# Nanobody recognition of Pseudomonas Ten1

The target is a Pseudomonas protein annotated as nuclear telomere cap complex subunit Ten1, possibly a single domain of it.

Target sequence: MTATRRNYIRTEPPALLTDPLTITLDDHKLEGLNAYRQARHTWLSCEGSHDEKARLHALMVENANALMGFIGAAVQIALGEPDDYAPAEAE

The site is mainly helical, with polar and acidic side chains beside a hydrophobic stretch and loops at its edge. The binder is a nanobody, numbered sequentially along its chain rather than by an antibody scheme.

Starting binder: QLQLVESGGGLVQAGGSLRLSCTASGSVGDMGWFRQGPGKEREFVAYITRLGMFRYYADSVKGRFTISRDNAKNTLYLQMNSLKSEDTAVYYCAARDADDPYRFVWGKGTRVTVSS

This is the structural model for those sequences.
Amino acid sequence: MTATRRNYIRTEPPALLTDPLTITLDDHKLEGLNAYRQARHTWLSCEGSHDEKARLHALMVENANALMGFIGAAVQIALGEPDDYAPAEAE
Amino acid sequence: QLQLVESGGGLVQAGGSLRLSCTASGSVGDMGWFRQGPGKEREFVAYITRLGMFRYYADSVKGRFTISRDNAKNTLYLQMNSLKSEDTAVYYCAARDADDPYRFVWGKGTRVTVSS
């Protein structure tokens, strides 16, 4: 056991969300969406070297991850969901 | 086990400055700061991506707060300038695993009180 464990506490898959969920993309969420859309365009339209394309792809993925995180936080708040990771002292 | 330890909170007069720090015990991806004021919901403050190429701020703190990270020290910072009474809150460090963008791991928080 050589790697840091993530203290993820869920043992069952999350229940399927069956009701409509509305999330407003304002403020930093809108900024994140715009950054992703622009990074995607920059990557897809690049005619540069392999290394330049790889860098642009990584930036697009970085923006996608940030946006998913903003959405995940908004969903957690909207549904009143508990955290998925236990505090370290709870072990 | 991944742990986030915040420090730097305290009592400060309006107009003053504080610097918050958060050290992660293991590898992390994106990191951010959230806060929860008295009787309020936890709200977004600032966010920085793993590579540091993108930074995001709540409108209420733009121009006053600066997020940064030092990946060599596995540490996140929040420089808070021109503090106002409405900035009074418990400030939470948040991080996500580089491979799990969906949910944060949360620190226990550090209290910031801004007095007039």

At the outset, binder Y47, F54 and Y56 lie against the helices, binder T49 hydrogen-bonds to target E62, and the binder loop carrying P101 and Y102 covers target M68, G69 and G72. None of these nanobodies has been made or assayed, so structures and outcomes alike are computed predictions.

## R96Q + Y102F

R96Q + Y102F is predicted to improve binding and becomes the running best. Binder R96 rests on target G69, whereas Q96 hydrogen-bonds to the side chain and backbone of target N65. F102 keeps the tyrosine's contacts with target M68 and G72 and adds I71 and V75. Removing the hydroxyl plausibly suits this nonpolar patch, although either substitution could account for the gain.

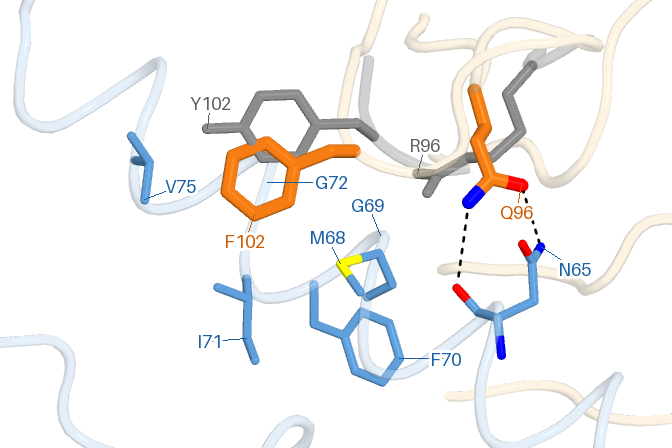
R96Q and Y102F, with old side chains in gray, new ones in orange, and target residues including N65, M68, I71 and V75 in blue. Here and below, any dashes link polar atoms that lie close in one sampled model; the text counts only contacts that most of the models share.

## Y56V + D97Y + R103N

Together, Y56V + D97Y + R103N are predicted to impair binding. In the running best, Y56 lies against target E31, G32 and F70, R103 meets target Y85, and D97 has no regular partner. The candidate cannot be placed reliably, but valine and asparagine may be too short to preserve that packing.

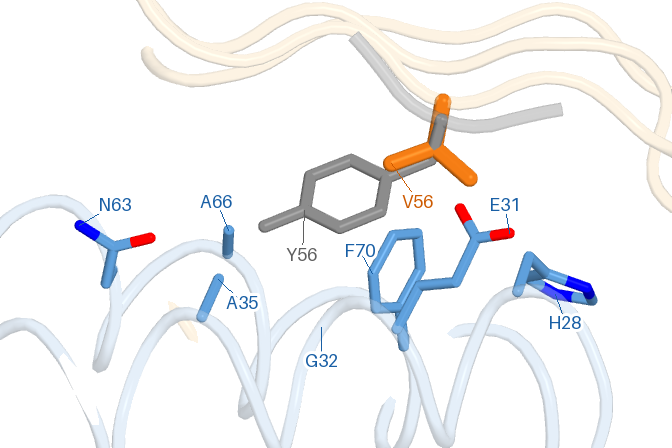
Y56V beside target E31, G32, N63 and F70.

## D30L + F102H + R103V

D30L + F102H + R103V is predicted to impair binding severely, and its position on the target is uncertain. Binder D30 only grazes target N65 and A66, while F102 occupies the hydrophobic patch and R103 leans on target Y85. A smaller, polar histidine may suit the patch poorly, though its effect is not isolated.

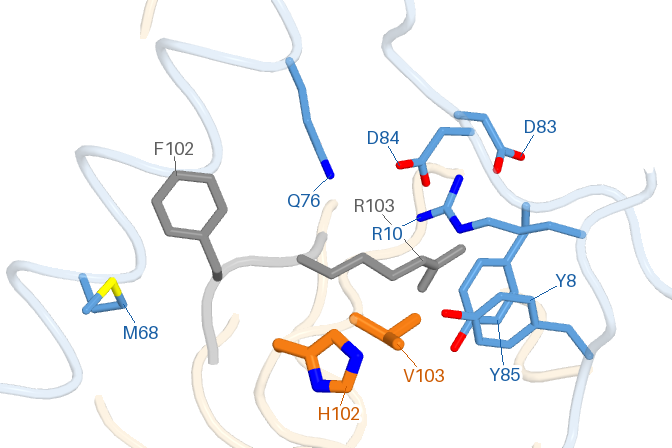
F102H and R103V, superimposed on the earlier design's pose, near target M68, Q76, D83 and Y85.

## Y47K + L51P + F104V

The candidate Y47K + L51P + F104V is predicted to impair binding greatly. It replaces the binder rings that cover target A66 and F70 (Y47) and target G69 and A73 (F104), and no dependable complex emerges. Lysine would bring charge to a nonpolar surface, proline could distort the loop near target E62, and valine may lack reach.

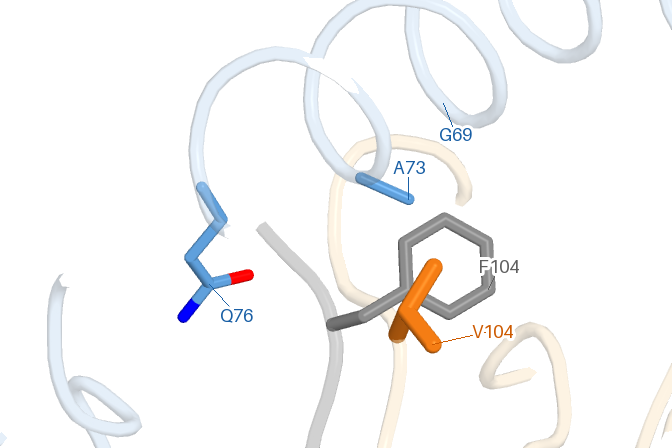
F104V with target G69, A73 and Q76.

## D30G + Y47A + F54N

With D30G + Y47A + F54N, predicted binding is essentially unchanged, and the running best stays. Binder G30 has no stable contact, and A47 keeps target F70 but loses A66. N54 exchanges the phenylalanine's packing against target L59, E62 and N63 for a hydrogen bond to N63. Neither ring appears indispensable in this combination, though gains may offset losses.

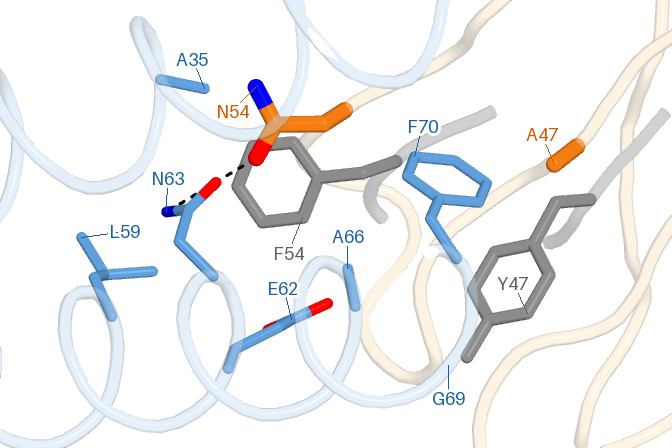
Y47A and F54N among target L59, E62, N63, A66 and F70.

## F104L

F104L is predicted to improve binding greatly and is carried forward. Leucine covers target G69 and A73 as phenylalanine does, while a backbone hydrogen bond to target Q76 drops out and binder Q3 gains contact with target A88. These contacts do not explain so large a gain. One possibility is that leucine fits more easily against a helix face made of small residues.

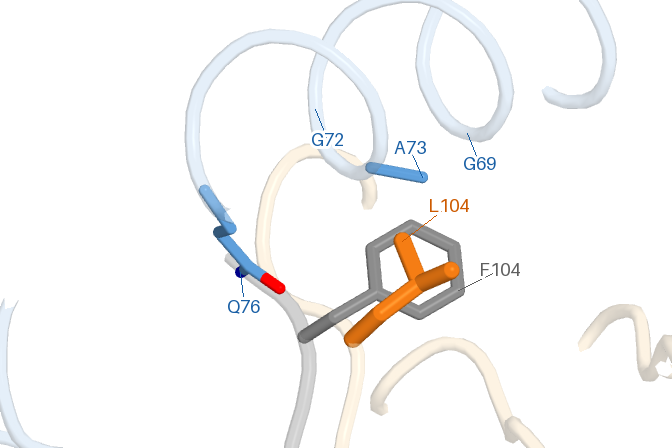
F104L against target G69, G72, A73 and Q76.

## F102W

On its own, F102W is predicted to impair binding severely. Phenylalanine sits among target M68, I71, G72 and V75, whereas the tryptophan candidate finds no convincing placement. The space above target G72 probably accommodates a phenyl ring but not the larger indole.

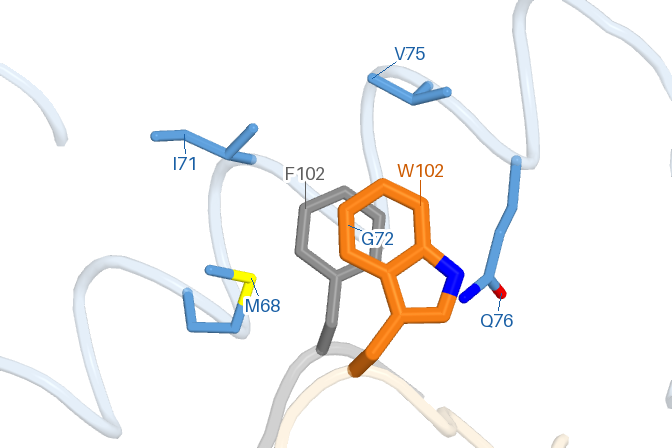
F102W among target M68, I71, G72 and V75.

## P101E + R103Q

The pair P101E + R103Q is predicted to impair binding sharply. In the running best, P101 rests on target M68, and R103 forms a salt bridge with target D83 while lying against Y85. The new contacts are uncertain. Adding an acid and removing a base may be costly against an acidic target, as may losing proline's restraint on the loop.

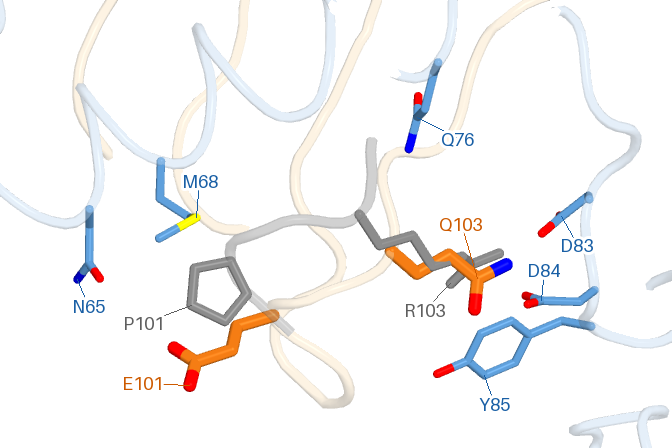
P101E and R103Q, overlaid on the earlier design's pose, with target N65, M68, D83 and Y85.

## L51S + R55T + P101L

L51S + R55T + P101L leaves predicted binding about level and is not retained. Binder S51 hydrogen-bonds to target E62, which leucine only brushes, and T55 gains a glancing contact with target E31. L101 trades proline's packing on target M68 for light contact with N65, M68 and G69. A polar gain may be balancing looser packing.

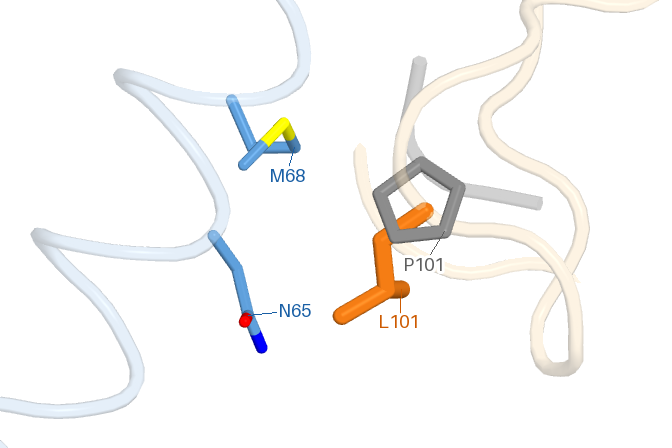
P101L beside target N65 and M68.

## S27M + T49V + R50T

The combination S27M + T49V + R50T is predicted to impair binding. Binder position 27 has no lasting contact in either form, and T50 loses only a marginal one with target E62. Valine resembles T49 in shape but lacks the hydroxyl that bonds to E62, and it merely skims target A66. That lost bond is a likely contributor.

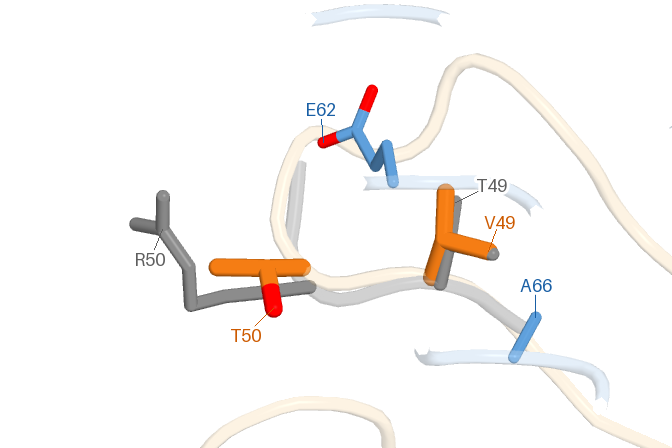
T49V and R50T near target E62 and A66.

## P101L

Introduced alone, P101L is predicted to impair binding. Packing moves from target M68 to N65, and binder R42 and W106 lose target I77. New hydrogen bonds from binder D30 and D100 apparently do not compensate. This suggests that L51S, R55T or both masked the cost of leucine in the earlier combination.

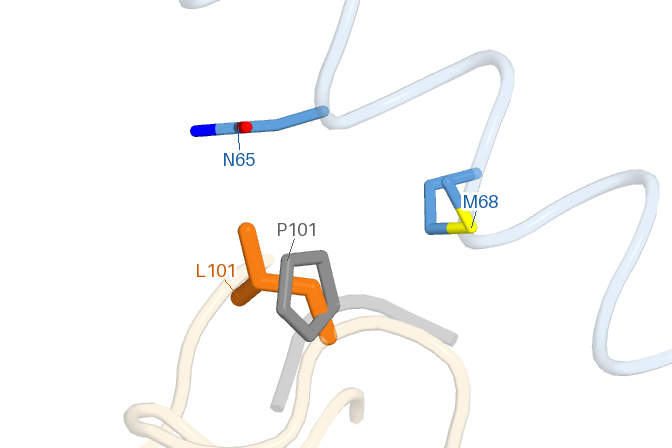
The single substitution P101L with target N65 and M68.

## D30N + F54L + D99G

D30N + F54L + D99G is predicted to impair binding greatly. Before substitution, binder D30 skirts target N65 and A66, binder F54 covers target L59, E62 and N63, and binder D99 meets target T2. Without a trustworthy model of the complex, the cause is unresolved, although glycine could loosen the loop that presents F102.

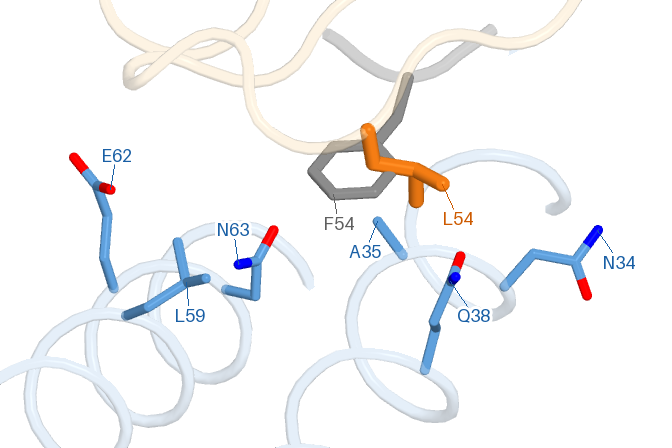
F54L near target A35, L59, E62 and N63.

## L51S + M53S + F54L

L51S + M53S + F54L is predicted to improve binding and becomes the running best. Both serines hydrogen-bond to target E62, joining binder T49. Positions 53 and 54 give up target L59, but L54 still lies against E62 and N63, and binder L104 gains target G72. Small hydroxyl donors seem well matched to the carboxylate, though no substitution can be credited alone. Leucine at 54 is evidently tolerated in this setting.

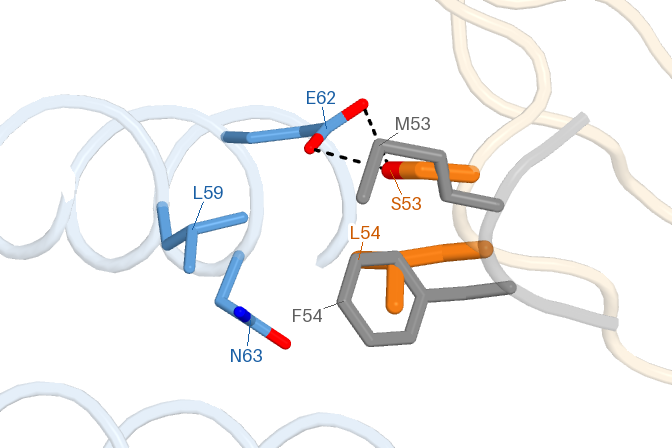
M53S and F54L facing target L59, E62 and N63.

## S51H + Y56T

Together, S51H + Y56T are predicted to impair binding severely. Histidine maintains hydrogen bonding to target E62, but T56 only brushes target E31, G32 and F70, where tyrosine packs. The binder shifts, and its F34 leaves target A73 and I77. As with valine at 56, a short side chain may fail to support this end of the interface, though the bulk of H51 could also matter.

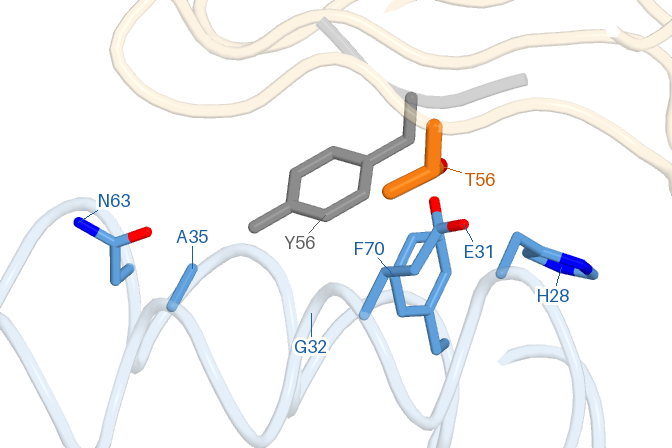
Y56T beside target H28, E31, G32 and F70.

## D30K + S51L

D30K + S51L is predicted to impair binding greatly. Binder K30 reaches farther than aspartate, bonding to the backbone of target A66 and packing against A66 and F70. L51 meets target E62 through packing and a backbone hydrogen bond, but lacks serine's hydroxyl. The binder again shifts and its F34 loses target A73 and I77, so the local gains may come at the expense of overall fit.

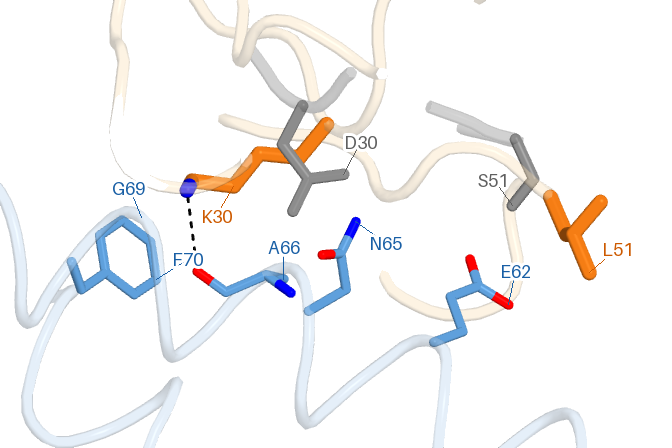
D30K and S51L with target E62, N65, A66 and F70.

## L54I

L54I is predicted to impair binding. Isoleucine keeps target E62 but loses N63, and more distant contacts from binder R42, L104 and W106 also lapse. Since the two residues are isomers, branching next to the backbone is the probable difficulty.

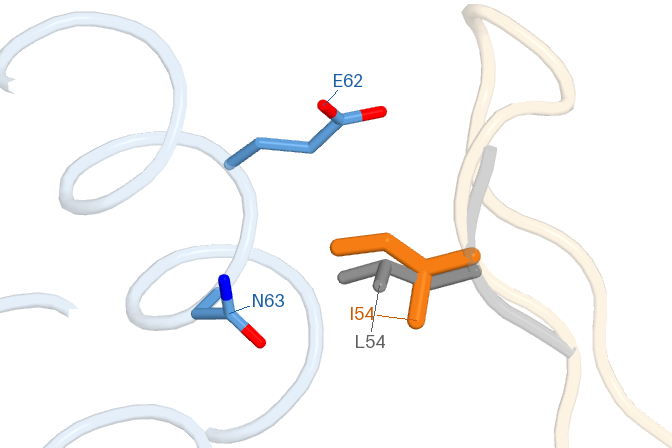
L54I next to target E62 and N63.

## What the target wants from a binder

The best design overall carries L51S + M53S + F54L + R96Q + Y102F + F104L. Its interface is modelled confidently, and it is predicted to bind far better than the starting nanobody.

Final binder: QLQLVESGGGLVQAGGSLRLSCTASGSVGDMGWFRQGPGKEREFVAYITRSGSLRYYADSVKGRFTISRDNAKNTLYLQMNSLKSEDTAVYYCAAQDADDPFRLVWGKGTRVTVSS

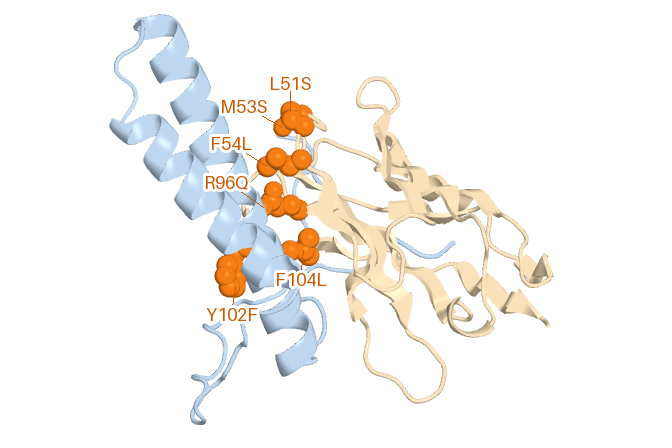
The whole final complex, with the target in pale blue, the binder in pale orange, and side chains that differ from the start as orange spheres.

The predictions favor hydrophobic side chains of closely matched size along the target helix from M68 to V75: proline at binder position 101, phenylalanine at 102 and leucine at 104. Around target E62, they favor the hydroxyl groups of binder T49, S51 and S53, with L54 packed alongside. The preferred design also pairs binder Q96 with target N65, lays binder Y56 across target E31, G32 and F70, and keeps binder R103 beside target D83. Support for these polar partners, and for Y56, comes only from combined substitutions.

The clearest choices to avoid are tryptophan at 102, leucine at 101 and isoleucine at 54, each predicted to impair binding by itself. Combinations that shorten Y56, replace R103, remove the T49 hydroxyl or put a large residue at 30 are also disfavored. Added local contacts appear to count for little if the nanobody shifts and loses its packing on target A73 and I77.